# Mutating a nanobody against a taurine transporter subunit

The target is the ATP-binding component of an ABC-superfamily taurine transporter, or possibly one domain of it.

Target sequence: MSDEPLIEYREVGRRFSSRAGVVTACEQVNLTVRAGEFLAVVGPSGCGKSTLLNMAAGLLAPTSGQVFYRGAPVPIPNTDVGYLTQRDTLLPWRTVEDNVAMALELRGQSRAQRHKVAHAWLARIGLAGFEKSYPAQLSGGMRRRACLARTLAYEPETILMDEPFGALDAQLRLVMHDELLKLWTGTRKTMVFVTHDLAEALTLADRVAVFSARPGRIKAIETVDLPRPRDVFRIRFDPQFGALHDRLWSYLEASVRGDVMVN

Starting nanobody, numbered sequentially along its chain: QVQLVESGGGLVQAGGSLRLSCAASGYTRLILVMGWYRQAPGKERELVAGIIPSDGDTYYADSVKGRFTISRDNAKNTVYLQMNSLKPEDTAVYYCAAQLIVLLGILYWGQGTQVTVSS

The two are predicted to dock like this:
């Protein structure tokens, strides 16, 4: 609705000092994300995609350029952000319900109210009946769902996801894609989703930004002109899907000849 | 950003005591959980004790229950680990860690403090 981007990376670069010397993670990155948009970022492992997420979260400052959130410098940390990483960060001594409920402590709700909300989120993500379970009693896929519920229960305006489903088997991943799209459609939160999987990016996103190998640069930004709602289980058979996939692959293939960036 | 500064490590004989401190600064009102991890040479970093500052709930690994006590001073944004009846197997680098209500997938780490327990 607003013409202003919600997130803006303006001529952004980031360098890190390491034992092996200075490493440039990314450079001259220009990228905008509109409110309510689902943006996917693709590229090889280690190419600086997480660096962009960390900047939007207020965890990392650019070495050059600027990053803006809602037209102003990114707050440190950015409290509008929910950030879901690959790692399972559930507290092992608390139940799944308690883990989800703790995300609501800043909202001023009573403990009983927070547990009621957490209970509802657990039902929504397919963990009804496991509210009193501890993380060790859950499968890896169930723990991922619990982490997602905890992130969403915070009700962030912006959701950042760093390869959130990479450890899941293919069938469970499709189920998670379908659930994420249902949740996103109902809320239209702003989403930035980092993945190495081109099919995943095309299934979920409104646009896909393609990153080069390190130092990361934007190679292309493609609009995903596939109608919504998207049938996660059948979308890959749409001829337009195949055409988009071929174009994204062509950008990555050009970079692959110089490094290990592959689908 | 959140910064964590540990202190209180050192060399101690078996059966002795040490008190570790971890002072937090920056966005401390957003801290949901603070804890102590340790890493012995050649081993993975392991959670030793945790505390939730808002309600005082605590956790202890089985190997330290009854010997270690985690506590807090919310006015100073500081968490303490009182380590009693120390054993040589408690020798490790001890790290303070914090998790915020936002960015729940991220742990913030201190630089670590060496604890060495001689027999």
């Amino acid at each position: 609705m607003s013409d202003e981007p919600l997130i803006e990376y303006r001529e952004v670069g980031r360098r890190f000092s390491s034992r092996a010397g200075v490493v440039t993670a990314c450079e001259q990155v220009n990228l905008t994300v509109r409110a309510g948009e689902f943006l996917a970022v693709v590229g090889p492992s280690g190419c600086g995609k997480s660096t962009l997420l960390n900047m939007a979260a207020g965890l990392l400052a650019p070495t050059s350029g600027q990053v803006f959130y809602r037209g102003a410098p990114v707050p440190i940390p950015n409290t509008d952000v929910g950030y879901l990483t690959q790692r399972d960060t559930l507290l092992p001594w608390r139940t799944v319900e308690d883990n989800v409920a703790m995300a609501l402590e800043l909202r001023g709700q009573s403990r009983a109210q927070r547990h009621k909300v957490a209970h509802a989120w657990l039902a929504r993500i397919g963990l009804a009946g496991f509210e009193k379970s501890y993380p060790a009693q859950l499968s890896g896929g169930m723990r991922r769902r619990a982490c997602l519920a905890r992130t969403l229960a915070y009700e962030p305006e912006t959701i950042l996801m760093d390869e959130p489903f990479g450890a899941l088997d293919a069938q469970l991943r499709l189920v998670m894609h379908d659930e994420l799209l249902k949740l996103w459609t109902g809320t239209r939160k702003t989403m930035v989703f980092v993945t190495h999987d081109l099919a995943e990016a095309l299934t979920l996103a409104d646009r896909v930004a393609v990153f080069s190998a390190r130092p990361g640069r934007i190679k292309a930004i493609e609009t995903v002109d596939l109608p919504r709602p998207r049938d996660v289980f059948r979308i890959r058979f749409d001829p337009q899907f195949g055409a988009l996939h071929d174009r994204l692959w062509s950008y990555l293939e050009a970079s692959v000849r110089g490094d290990v960036m592959v689908n | 950003q959140v910064q964590l500064v540990e202190s209180g490590g050192g060399l101690v004989q078996a059966g002795g005591s040490l008190r570790l401190s971890c002072a937090a600064s920056g966005y401390t009102r957003l801290i949901l959980v603070m804890g102590w991890y340790r890493q012995a040479p050649g081993k993975e970093r392991e959670l030793v004790a945790g505390i939730i500052p808002s309600d005082g709930d605590t956790y202890y690994a089985d190997s330290v229950k009854g010997r270690f006590t985690i506590s807090r001073d919310n006015a100073k944004n500081t968490v303490y680990l009182q380590m009693n009846s120390l054993k040589p197997e408690d020798t490790a680098v001890y790290y303070c860690a914090a998790q915020l209500i936002v960015l729940l997938g991220i742990l913030y780490w201190g630089q670590g403090t060496q604890v060495t327990v001689s027999s």

All structures and binding outcomes here are predicted rather than measured.

## Y108S

What happens when Y108S trims a CDR3 tyrosine to serine?

Computed binding goes down, so the starting sequence remains the working design. The tyrosine rests against target L59, whereas the serine variant cannot be placed reliably on the target. Serine is probably too small and polar to cover that leucine.

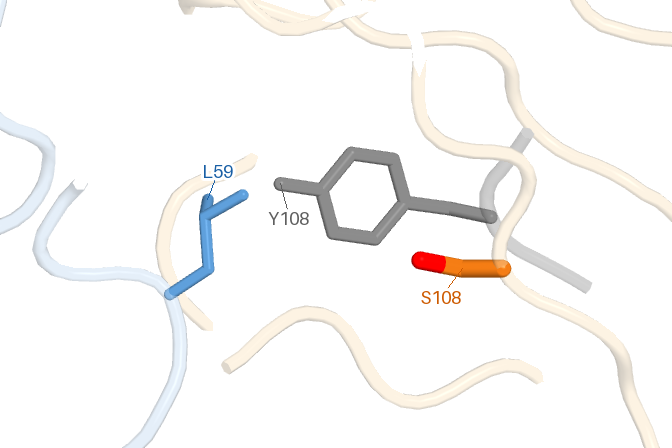
Y108S is shown beside target L59, with the old side chain in gray, the new one in orange and the target in blue. Here and below, any dashes link polar atoms that lie close in one sampled model; only those that persist from model to model count as bonds in the text.

## I52W

How does the complex respond to I52W in CDR2?

The mutation is predicted to destabilize it and is dropped. The isoleucine lies against target R94. With tryptophan, no dependable binding arrangement emerges, perhaps because the rings need more room than this spot offers.

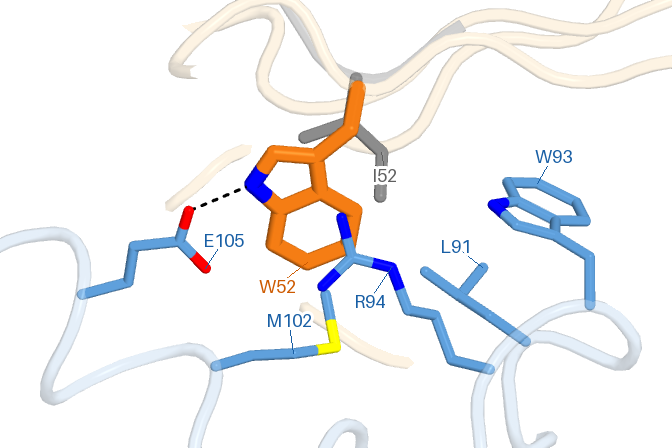
I52W is shown with target L91, W93, R94, M102 and E105.

## L100P+L104Y

What follows from changing two CDR3 leucines with L100P+L104Y?

Computed binding falls, and both leucines stay. Binder L100 only grazes target P77, while binder L104 sits against target A103 and R150 and hydrogen-bonds through its backbone to T89. The variant's placement is uncertain. Proline could distort the loop or tyrosine could crowd the site, but their effects cannot be separated.

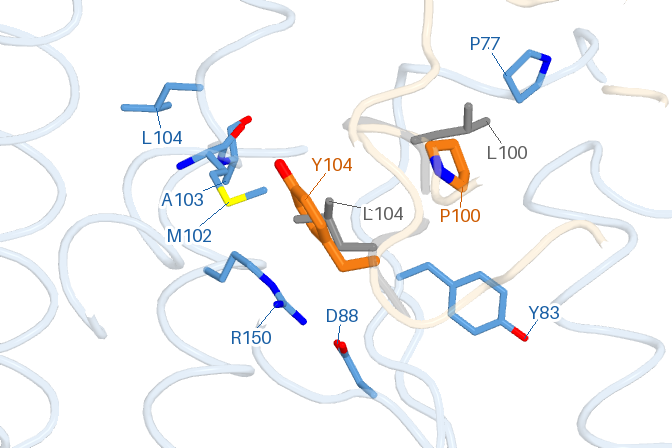
L100P+L104Y is shown with target residues including P77, A103 and R150.

## L32N

What does L32N do in CDR1?

It is predicted to destabilize the complex and is discarded. The leucine touches M102 on a target helix, and the asparagine variant yields no trustworthy bound structure. A polar amide is plausibly a poorer partner for methionine's hydrophobic side chain.

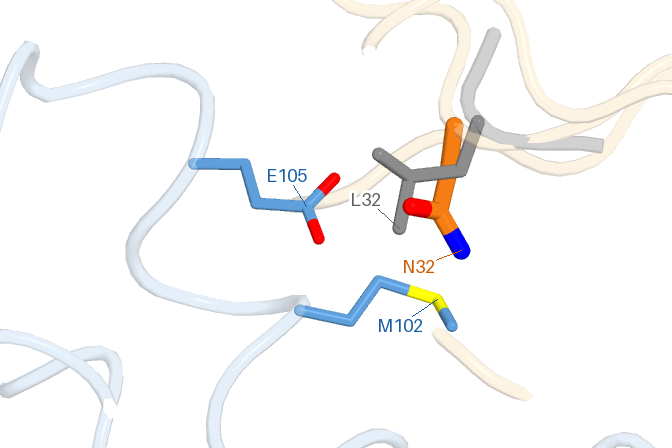
L32N is shown near target M102 and E105.

## I101S

How does I101S, a smaller side chain in CDR3, fare?

Computed binding goes up, and this variant becomes the working design. Isoleucine and serine both touch target L106, so the contacts do not explain the gain. A compact residue may let the loop settle more comfortably.

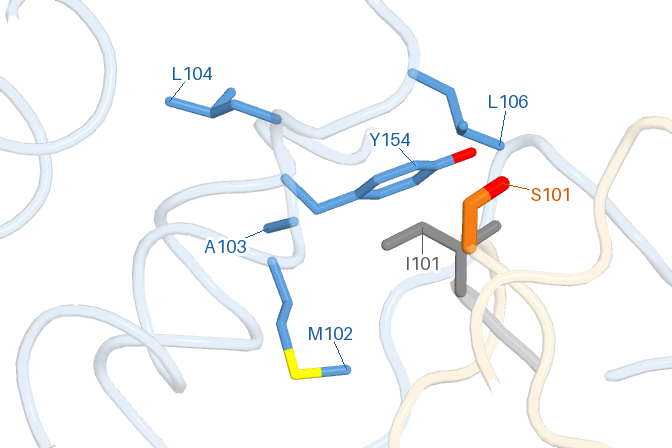
I101S is shown with target residues including M102, L106 and Y154.

## Y59D+Y108W

What is the effect of exchanging two tyrosines through Y59D+Y108W?

The pair is predicted to destabilize the complex, leaving the working design unchanged. Binder position 59, in CDR2, still meets target W93, position 108 still meets target L59, and binder L103 gains contact with target Y83. Aspartate may suit the aromatic W93 less well than tyrosine does, though either mutation could be responsible.

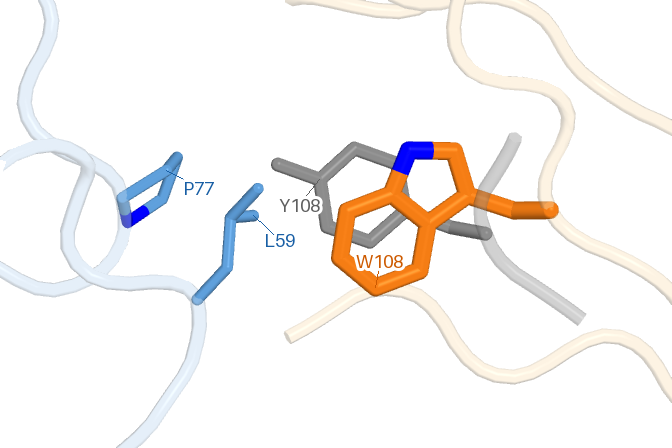
Y108W is shown with target L59 and P77.

## V102R+G105D

What happens when V102R+G105D puts opposite charges into CDR3?

Computed binding rises, and both mutations join I101S in the working design. The glycine scarcely reaches target D88 and R150. Aspartate instead forms a salt bridge with R150, hydrogen-bonds to target T85 and T89, and lies against L84. The arginine keeps valine's contacts with target T79 and Y154, although it sits near the similarly charged target R107.

Elsewhere, binder Q99 gains a hydrogen bond to the target T89 backbone, while binder L103 leaves target A57 and L59. Filling the polar site is a plausible source of the gain, but neither mutation is tested alone.

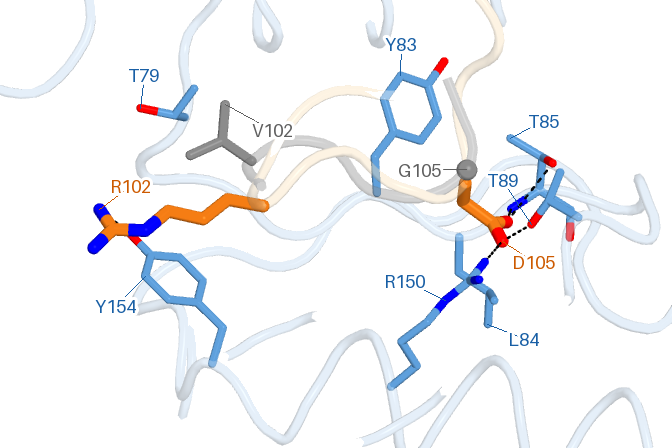
V102R+G105D is shown with target residues including T79, T85, T89, R150 and Y154.

## Y27N+L30T

How do the smaller, polar side chains of Y27N+L30T perform in CDR1?

Computed binding stays about level, and the pair is not adopted. Binder Y27 hydrogen-bonds to the target I76 backbone and covers I76 and P77, and binder L30 also touches P77. Neither replacement holds a lasting contact. This patch may contribute little, or new contacts may compensate: binder Q1 reaches target I76, and binder L104 reaches target A103.

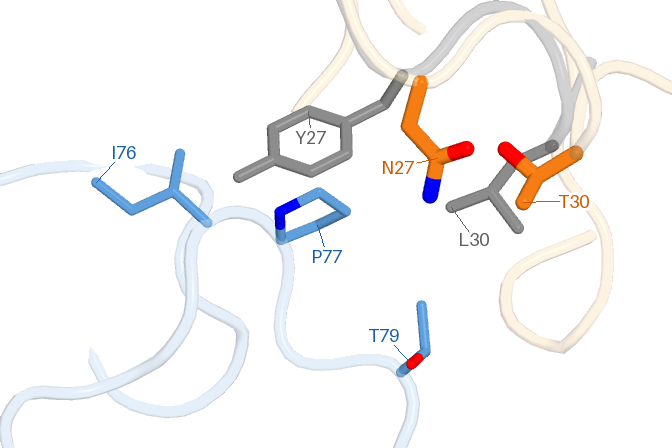
Y27N+L30T is shown with target I76, P77 and T79.

## L104P

What comes of placing proline in CDR3 with L104P?

It is predicted to destabilize the complex, so leucine stays. Both residues touch target M102 and R150, but their neighbors adjust. Binder D105 loses a hydrogen bond to target T85, and binder L103 trades target P77 for V81 and Y154. Proline's rigid ring may bend the loop away from its preferred shape.

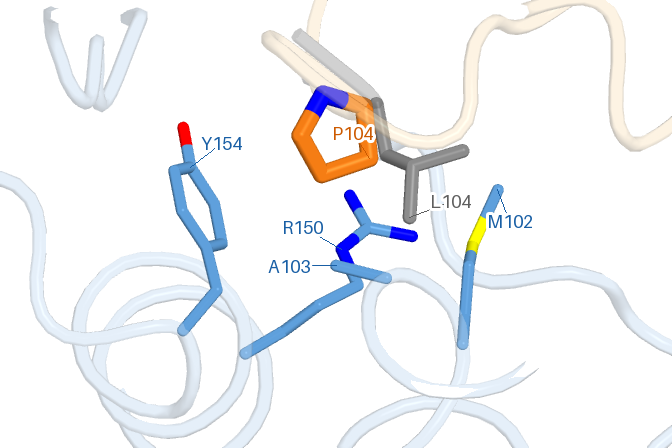
L104P is shown with target M102, A103, R150 and Y154.

## R102V+L107N

How does R102V+L107N, which restores the original valine and adds an amide, compare?

Computed binding drops sharply, and the variant is set aside. Valine retains the contacts with target T79 and Y154 and removes the positive charge near target R107. Binder L107 leans on target T89, whereas asparagine finds no consistent partner. Losing that packing may be costly, but so may losing the arginine.

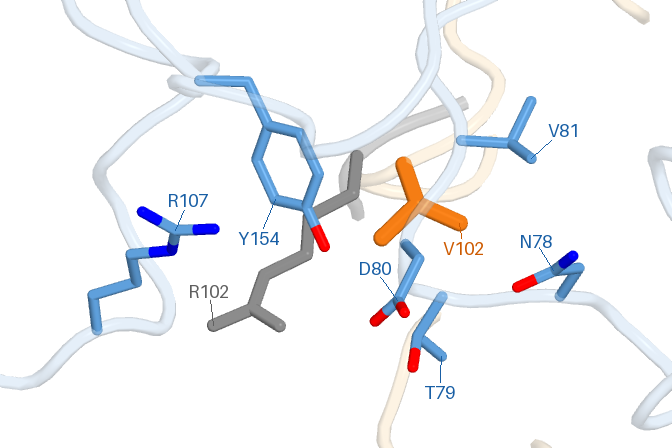
R102V is shown with target residues including T79, R107 and Y154.

## D105N+I106V

What results when D105N+I106V removes a charge and shortens the next side chain?

The pair is predicted to stabilize the complex and enters the working design. Asparagine replaces the salt bridge to target R150 with a hydrogen bond, still bonds to T89 and, through its own backbone, to T85, and newly bonds to T151 and the Y83 backbone. Valine keeps isoleucine's contact with target L59 but gives up Y83. The backbone of binder L104 also gains a bond to R150.

An amide both donates and accepts hydrogen bonds, which may suit this site better than a carboxylate, although valine's share is unknown.

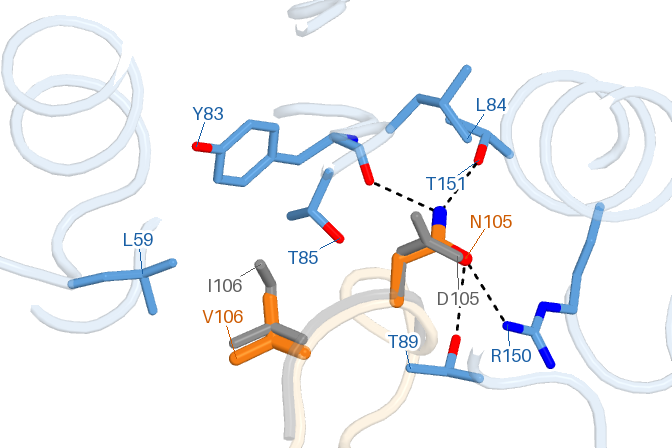
D105N+I106V is shown with target residues including L59, Y83, T85, T89, R150 and T151.

## L104P beside N105

How does L104P behave now that its neighbor is asparagine?

Computed binding goes down here too, and leucine is retained. Proline stays against target R150 but swaps M102 for Y154 and loses the backbone hydrogen bond to T89. Binder N105 leaves target L84 and bonds to T89 through its backbone instead of its side chain. In both settings, proline appears to disturb position 105.

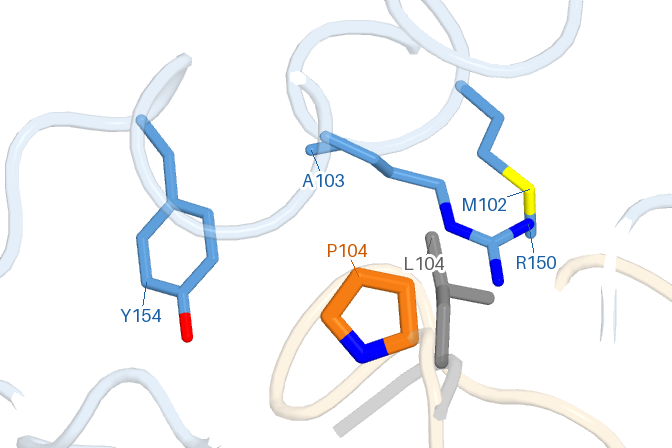
L104P is shown in the N105 design with target M102, A103, R150 and Y154.

## S101H+R102V

What does S101H+R102V do at adjacent CDR3 positions?

It is predicted to destabilize the complex and is not kept. Histidine touches target E105 as well as L106, while binder L32 loses both, suggesting competition for space. In the working design, binder R102 now hydrogen-bonds to target Y154 and the T79 backbone, and valine preserves only the packing. Either change could account for the decline.

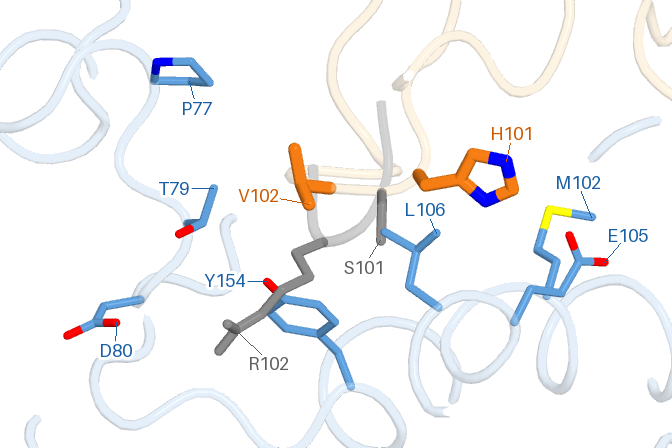
S101H+R102V is shown with target residues including T79, E105, L106 and Y154.

## L32F

What happens when L32F brings an aromatic ring to this CDR1 position?

Computed binding falls steeply, so the working design keeps leucine. The side chain moves from target E105 and L106 to L91 and M102, and the nanobody shifts on the target. Despite some new contacts, binder D55 loses its salt bridge to target R94, and binder Q99 its hydrogen bond to target T89. The ring seems to fit only by displacing the wider interface.

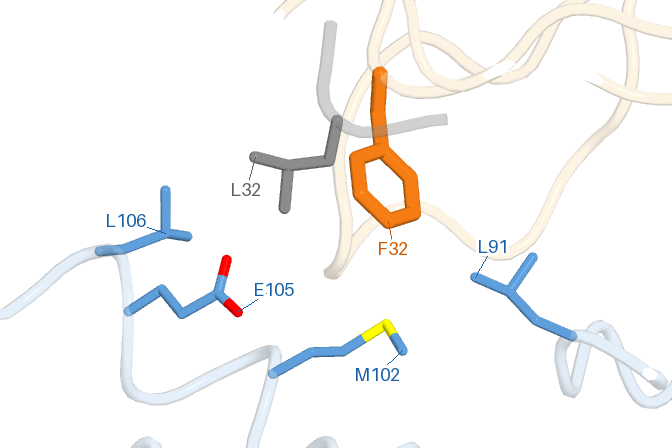
L32F is shown with target L91, M102, E105 and L106.

## What this target wants from a binder

The best design carries I101S+V102R+G105N+I106V. Its computed binding is far above that of the start, and its interface is predicted with confidence.

Final sequence: QVQLVESGGGLVQAGGSLRLSCAASGYTRLILVMGWYRQAPGKERELVAGIIPSDGDTYYADSVKGRFTISRDNAKNTVYLQMNSLKPEDTAVYYCAAQLSRLLNVLYWGQGTQVTVSS

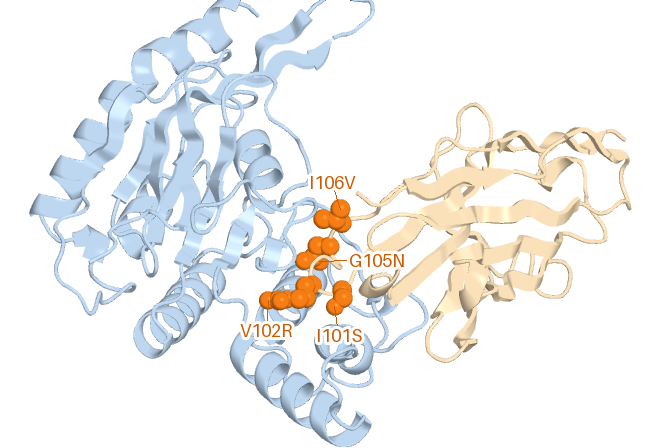
The final complex is shown with the target in pale blue, the binder in pale orange and the side chains of I101S+V102R+G105N+I106V as orange spheres.

The predictions favor an interface centered on CDR3. Binder position 105 appears to want a hydrogen-bonding side chain, preferably asparagine, among target Y83, T85, T89, R150 and T151. Arginine at binder 102 reaches target T79 and Y154, and valine at 106 meets target L59. All three preferences rest on paired mutations. Single mutations favor a small serine at binder 101, leucine at 32 and 104, isoleucine at 52 and tyrosine at 108.

Around this center, the modelled binder covers target W93 with V33, L47, I52 and Y59, pairs D55 and D57 with target R94, and rests L107 on target T89. Binder positions 27 and 30 seem more forgiving.

The predictions argue against proline at binder 104, tryptophan's bulk at 52, a small polar residue at 108, and either an amide or an aromatic ring at 32.